Editing a minibinder against a Deinococcus DUF2867 domain-containing protein

The target was a DUF2867 domain-containing protein from Deinococcus.

Target sequence: MTLPASLTAALGHADHMDALSTEADRPLLPLIEELLTFQPPWLTALYHLRRVLLGLAGHRTGVPPRGARPRVPTRPGEQAAFFTVEDAGPTHWLAGATEAHLTARLAVLQTPGTARRYRYRVVTVVQYHNRLGRVYFALIQPFHELVVRAMLRRAARNAS

Starting minibinder, the first working design: SLSGLSPLERFKYMLENGLIEYVDYDDDDEDDEDSVFPKMVEYVLDWTKKNGISKKAQAIILIVVMTLFVHWHQML

Predicted complex (target, then binder):
């Protein structure tokens, strides 16, 4: 397959990459929606805990409503919560969030499937901007790897 | 060895050679959504035990790491 130029560029600056594949009957945007709405009860509980802890320190944070189905942004520059769409096409989608310590990107690539209609590859791309970003990602990386597998497995399931 | 490759080179190599990990969409036996949190907790506790960290410090580290992870997940 030919890689989108945007993903090639992101990987060219990356310090970390991980990728997973699966097959699904869902089209691209519905699959991304399922990825982005991953919120099991334990994760909702952690959002509430974080809100309480940061609220005691004077910070305001939100907890995403469980079951919410926000529309997936598809135009470069369009924002949803903390990420911005960097590139999108009929068979790919790339978004990122930049902070002082690191930039995190998520790419979804679609090709024809063999057992299901489509093959998907979900690629996480991380670029560190300083030592704190490197340490931060090292701390959360094992959890990210567990969670992104669960996200993709859920997104690939048929509704029934 | 993949250890000497850049992220771009490694991704291209994995893609060309069919080495990208396949996630089985039909595997309902593990109940992956519910099993993730216990695995995350176990990872932190195992690490703190190996490093001789007190039980009081274990609880603080667990809270900090979970808060950092929630922030990471919110970025996605």

All structures and binding effects described here were computed, not measured.

The first candidate carried F11I, I20L and E21S, and predicted affinity fell sharply relative to the working design. Binder Phe11, in the first helix, had nestled among target Leu3, Leu11, Met17, Ala19 and Val123, whereas isoleucine reached only Met17. On the binder's strand, leucine at 20 lost target Leu20, and serine at 21 replaced a salt bridge to target Arg149 with a hydrogen bond. Any of these losses could have contributed.

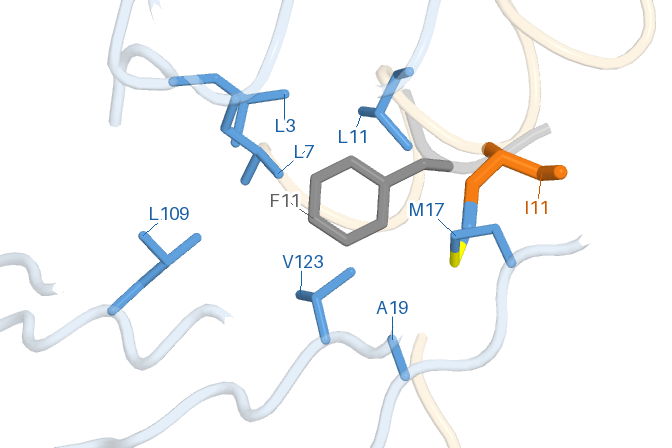
F11I near target Leu3, Leu11, Met17 and Val123, with the old side chain gray, the new one orange and target residues blue. Throughout, dashed lines are the polar contacts of just the one model drawn; the description keeps to bonds found in a majority of the models.

Here is what D31Y and F69Y did to the binder: they raised its predicted affinity. Loop residue Asp31 had made no steady contact, but tyrosine lay against target Arg149 and Ala150. In the third helix, Tyr69 kept phenylalanine's contacts with target Phe143 and Val147 and added Ile140 and His144. Both rings covered more surface, a plausible source of the gain, and this became the working design.

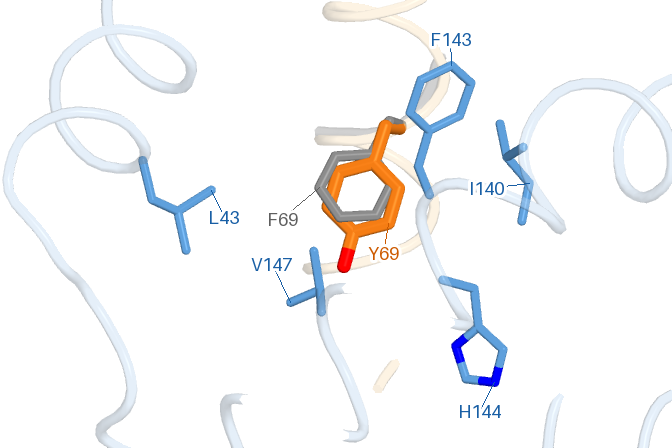
F69Y with target Ile140, Phe143, His144 and Val147.

Carrying L8A, E33I and L68S, the binder formed a much weaker modelled interaction than the working design. Alanine at 8 gave up target Thr8 and only grazed Leu11. Serine at 68 kept the backbone hydrogen bond to target Tyr136 but lost leucine's nonpolar contact with it. Ile33, in the second helix, preserved glutamate's contacts and added target Arg154, so the shortened leucines seemed the likelier causes.

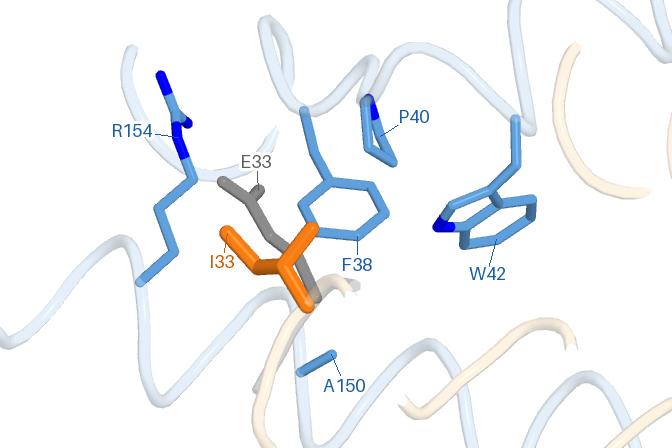
E33I with target Phe38, Pro40, Trp42 and Arg154.

Together, F11Y, D32Q, Y43H and H73A weakened predicted binding. Binder Tyr11 and His43 met the same target residues as their predecessors. Gln32, being neutral, lost the salt bridge to target Arg153, and Ala73 barely reached the space histidine had filled beside target Leu43 and Met151. A charge pair and some packing thus disappeared at once, and their effects could not be separated.

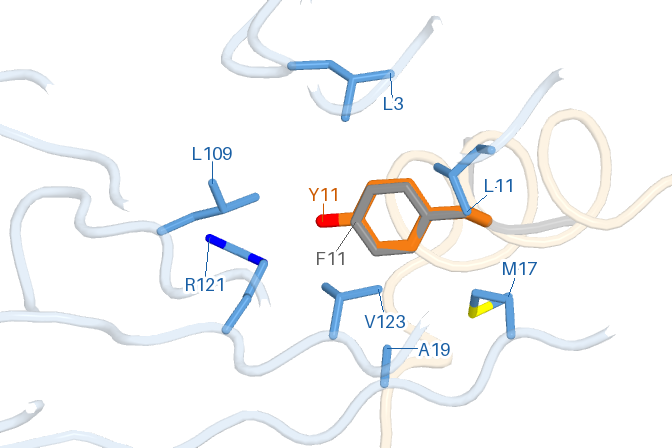
F11Y with target Leu3, Leu11, Met17 and Val123.

Computed affinity also decreased with F11Y and M40A. Binder Met40 had spanned target Trp42, Phe143 and Val147, while alanine touched only Phe143, probably leaving a hydrophobic gap. Tyr11 again kept phenylalanine's neighbours, although its hydroxyl may have been unwelcome in such nonpolar surroundings.

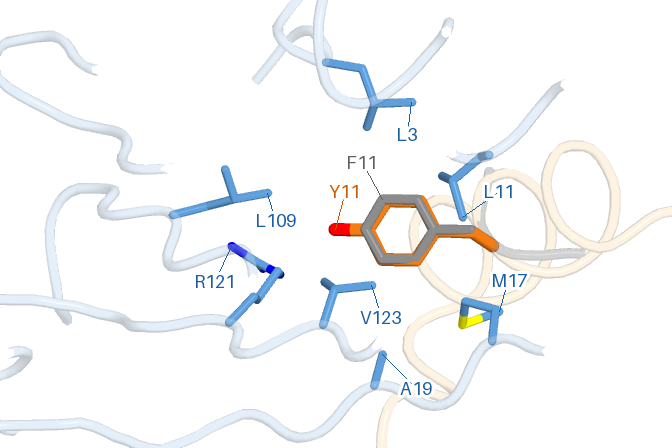
F11Y with target Leu11, Met17, Ala19 and Val123.

The next edits, Y25D, W72M and Q74D, lowered predicted affinity. Binder Asp25 and Asp74 formed salt bridges with target Arg116 and Arg50, respectively. However, Trp72 had filled a largely hydrophobic pocket, and methionine lost target Thr124, Val126 and His144, including the hydrogen bond to that histidine. The new charge pairs apparently could not make up for a less well filled pocket.

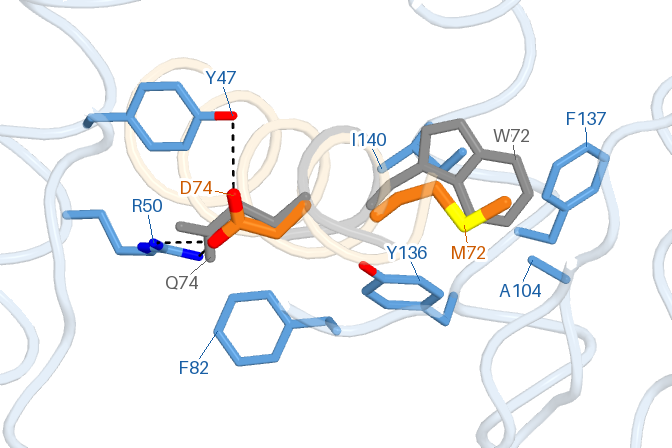
W72M and Q74D with target Tyr47, Arg50, Tyr136, Phe137 and Ile140.

With L8K, V36I and Y69F, the modelled interaction was weaker than the working design's. Binder Lys8 left target Thr8 and Leu11 to hydrogen-bond with the backbone of Gly12 and Ala14, and nearby binder Arg10 lost target Met17. Returning position 69 to phenylalanine surrendered target Ile140 and His144. Ile36 merely added target Ala150, which made the other edits the stronger suspects.

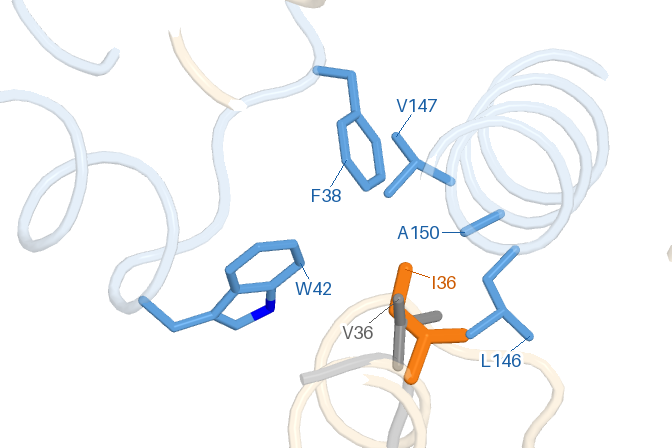
V36I with target Trp42, Leu146, Val147 and Ala150.

What Y31D, V70D and H73F did to predicted binding was weaken it. Binder Asp31 lost the tyrosine's contacts with target Arg149 and Ala150. Asp70 gained a salt bridge to target Arg50 but put a charge against Leu46 and Tyr47, where shedding water was probably costly. Phe73 kept target Leu43 and exchanged Met151 for Phe38 and Val147.

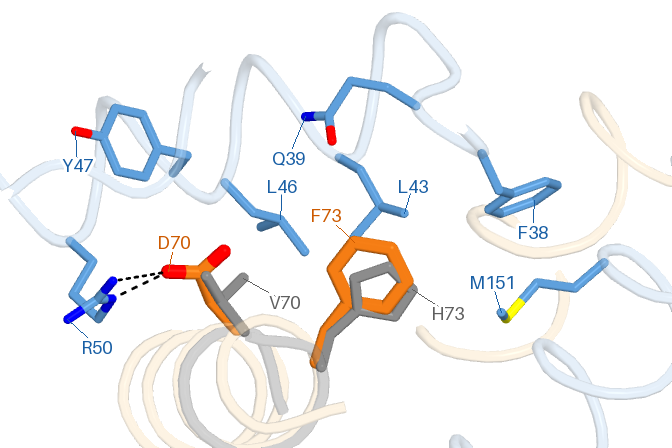
H73F and V70D with target Phe38, Leu43, Leu46, Tyr47 and Arg50.

Following L15D, Y25E, T67V and H71N, predicted affinity increased. Binder Asp15 gave up target Met1 but formed a salt bridge with Arg121, and Glu25 turned a hydrogen bond with target Arg116 into another salt bridge. Val67 stayed against target Arg50, while Asn71 kept histidine's hydrogen bond to that arginine and lost Glu99. Matching acids to arginines may have helped, though no edit was tested alone. All four were carried into the working design.

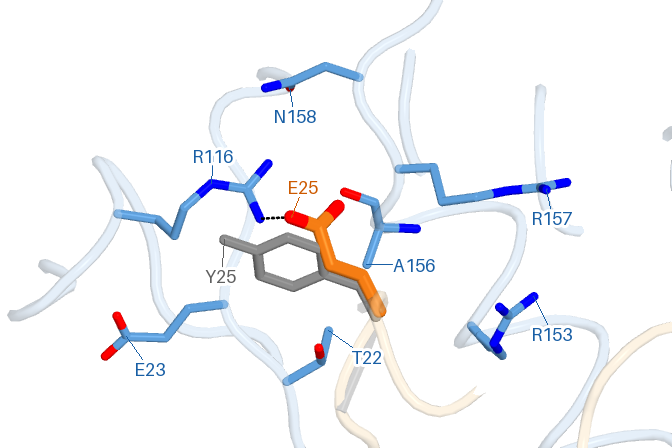
Y25E with target Arg116, Ala156 and Arg157.

The combination of F11H, F37Y and H73Y greatly lowered the binder's expected affinity. Binder His11 hydrogen-bonded to target Arg121 but lost Ala19 and Val123, suggesting that a smaller, polar ring suited this patch poorly. Tyr37 kept target Trp42 and Leu46. Tyr73 added contacts, including a hydrogen bond to the backbone of target Phe38, but these did not rescue the candidate.

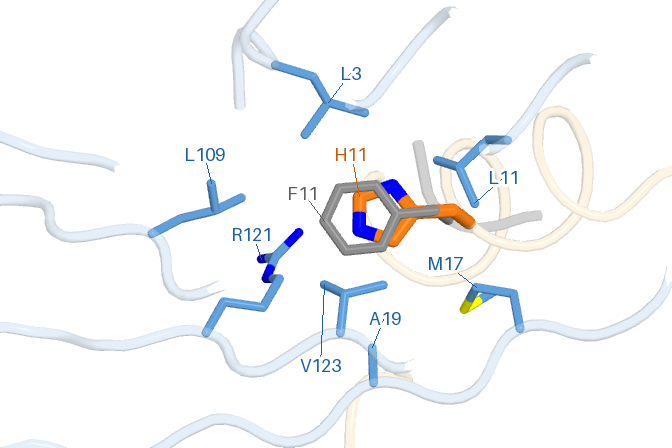
F11H with target Leu3, Leu11, Met17 and Arg121.

Carrying R10W, F11I and D28W, the binder was predicted to bind more weakly than the working design. The first helix sat differently: Trp10 lost arginine's backbone hydrogen bond to target Met17 and moved against Leu11, Leu109 and Val123, while Ile11 shifted to target Leu109 and Arg121. In the loop, Trp28 lay along target Arg153, Ala156 and Arg157 but lost the salt bridge to Arg153. The added bulk seemed a poor substitute for the original fit.

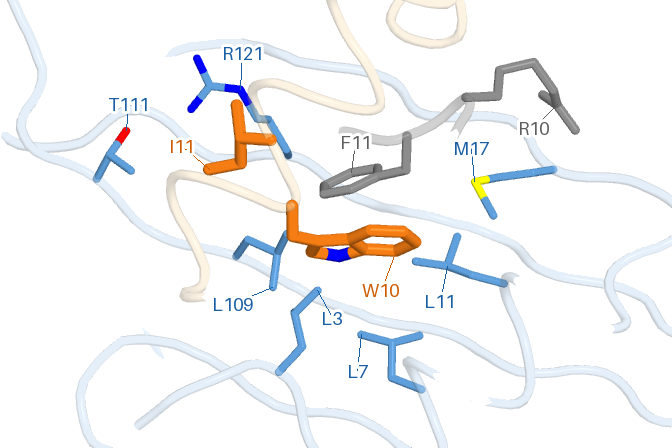
F11I and R10W with target Leu11, Met17, Leu109 and Arg121, the old binder overlaid on the new pose.

G4D, D24S and D34E left predicted binding about as it was. Binder position 4 stayed clear of the target, position 24 only brushed target Arg153 before and after, and Glu34 just reached target Pro40, Pro41 and Trp42. Such peripheral sites probably had little to gain or lose, and the working design was retained.

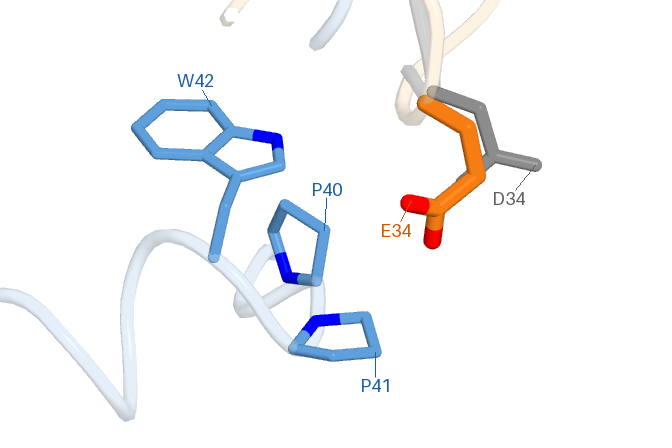
D34E with target Pro40, Pro41 and Trp42.

Modelled affinity dropped steeply after V23I, D27N, V36F and Y43F. Binder Ile23 kept valine's contacts and added target Arg149, Asn27 kept its backbone hydrogen bond to target Arg153, and Phe36 kept the same neighbours. Phe43 lost target Phe143, while binder Glu21 and Lys39 lost packing against target Arg149 and Leu146. These modest changes did not explain so large a drop, although crowding at 23 or 36 was possible.

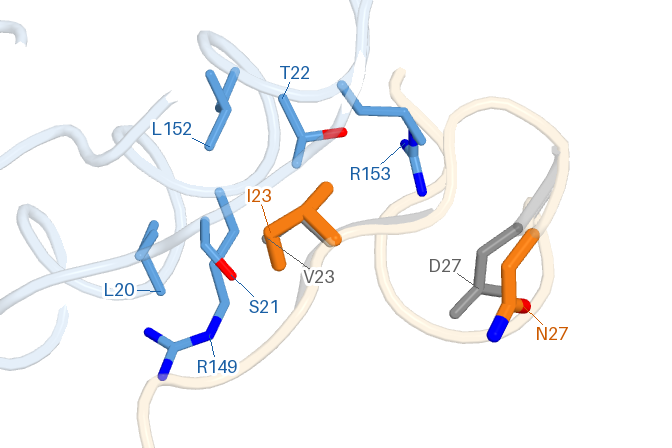
V23I and D27N with target Leu20, Arg149, Leu152 and Arg153.

Here is what G4D, S6P, D24S and Q74R did: they kept predicted affinity roughly unchanged. Binder positions 4 and 6 made no steady contact, and 24 remained marginal. Arg74 lost glutamine's hydrogen bond to target Arg50 and brought a like charge close to it, but also lay against target Tyr47 and Phe82. Extra packing may have offset the repulsion. None of these edits was kept.

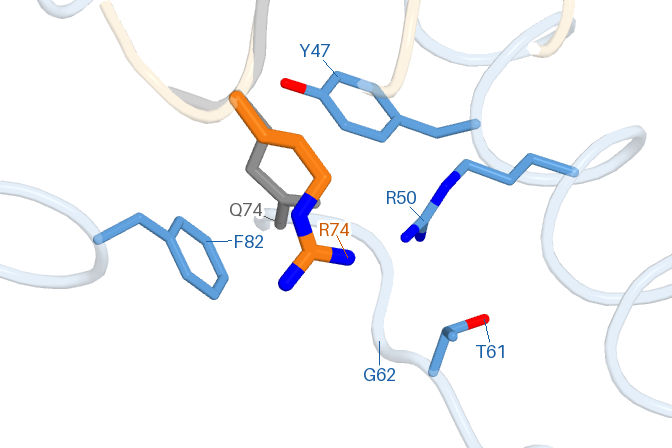
Q74R with target Tyr47, Arg50 and Phe82.

With P7A, I20V, E25L and Y31Q, the computed interaction roughly matched that of the working design, which stayed in place. Binder Ala7 and Gln31 touched the target only lightly, Val20 lost target Arg121, and Leu25 traded the salt bridge to target Arg116 for contact with Arg153. That so little followed suggested that neither the acid at 25 nor the ring at 31 was essential, despite their presence in earlier gains.

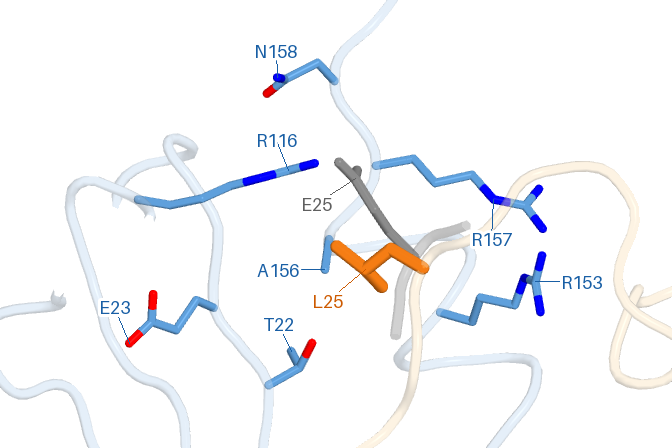
E25L with target Arg116, Arg153 and Ala156.

D28E, V36A, M66L and W72F had little net effect on predicted binding and were not adopted. Binder Glu28 kept the salt bridge to target Arg153, Ala36 withdrew from target Val147, and Leu66 added target Phe143. Phe72 lost target Leu102, Thr124 and the hydrogen bond to His144, yet still touched Val126 and His144, which methionine had not. An aromatic ring appeared sufficient here, although gains and losses might have cancelled.

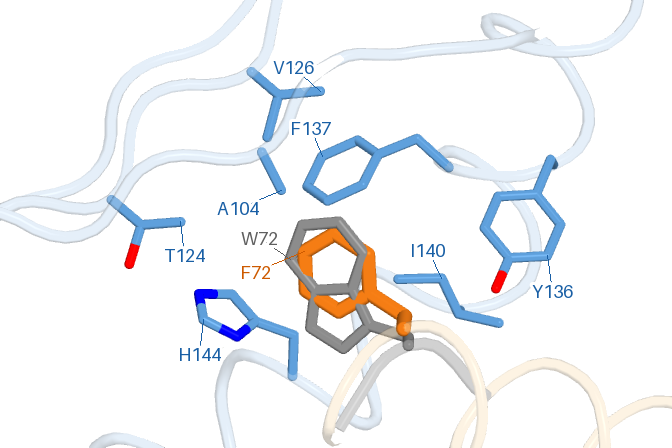
W72F with target Ala104, Val126, Tyr136, Phe137 and His144.

Predicted affinity rose with V64I, V65W and W72F, all in the third helix. Binder position 64 made no steady contact with either side chain, and Phe72 sat as in the previous candidate. Where Val65 had touched only target Phe143, tryptophan also lay against Leu139 and hydrogen-bonded to its backbone. Trp65 was therefore the likeliest contributor, though it was never isolated. This became the working design.

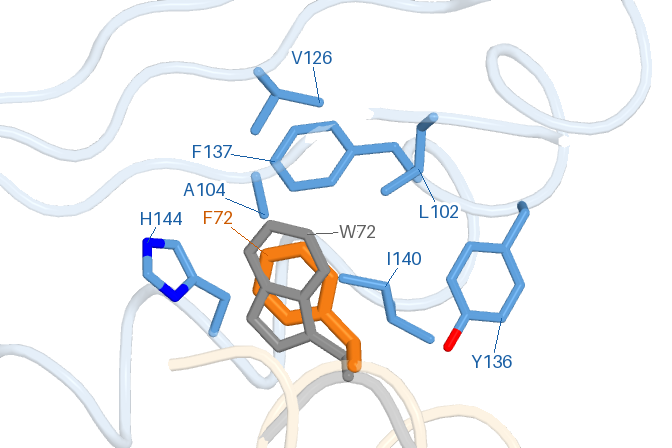
W72F with target Val126, Tyr136, Phe137, Ile140 and His144.

The edits R10M, I20L, V23T and F72L greatly lowered expected affinity. Binder Met10 lost the hydrogen bond to the backbone of target Met17. Leucine at 20 and the more polar Thr23 both lost target Leu20, and Thr23 also lost Leu152. Leu72 no longer reached target Ala104 or Val126. Several parts of the interface thinned together, so no single edit could be blamed.

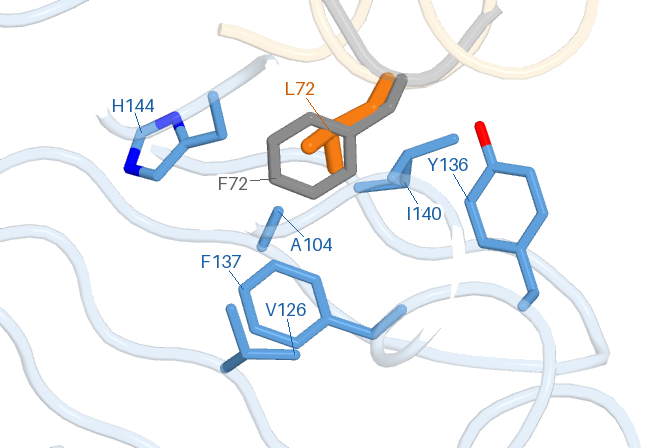
F72L with target Ala104, Val126, Tyr136 and Phe137.

The best design overall carried L15D, Y25E, D31Y, V64I, V65W, T67V, F69Y, H71N and W72F. It was predicted to bind far better than the starting design, with a confidently modelled interface.

Final sequence: SLSGLSPLERFKYMDENGLIEYVDEDDDDEYDEDSVFPKMVEYVLDWTKKNGISKKAQAIILIIWMVLYVNFHQML

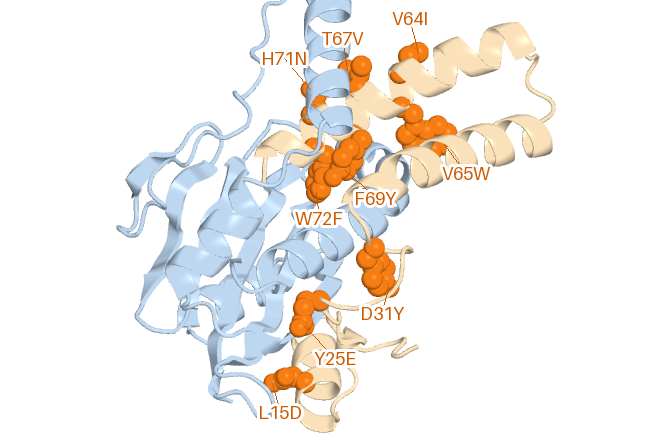
The whole final complex, with the target pale blue, the binder pale orange and side chains that differ from the start as orange spheres.

Because edits always came in groups, the lessons for individual positions remained inferences. The predictions favored aromatic residues along the binder's third helix: tryptophan at 65 against target Leu139 and Phe143, tyrosine at 69 beside target Ile140 and His144, and phenylalanine or tryptophan at 72 in the pocket lined by target Val126, Tyr136 and Phe137. They also favored keeping binder Leu68, Val70 and His73, with Met40 from the second helix against target Trp42 and Phe143.

Elsewhere, the predictions favored binder Leu8, Arg10 and Phe11 around target Leu11 and Met17, and isoleucine or valine at 20 with valine at 23, both touching target Leu20. Acids at binder 15, 21 and 32 suited target Arg121, Arg149 and Arg153. Binder positions 4, 6, 24, 25, 31, 34 and 74 appeared more forgiving.

The changes to avoid, on these predictions, were replacing binder Phe11, putting methionine or leucine at 72, shortening the nonpolar side chains at 8, 40 or 68, placing a charge at 70, and adding bulk at 36. New salt bridges did not appear to compensate when hydrophobic contacts at the heart of the interface were disturbed.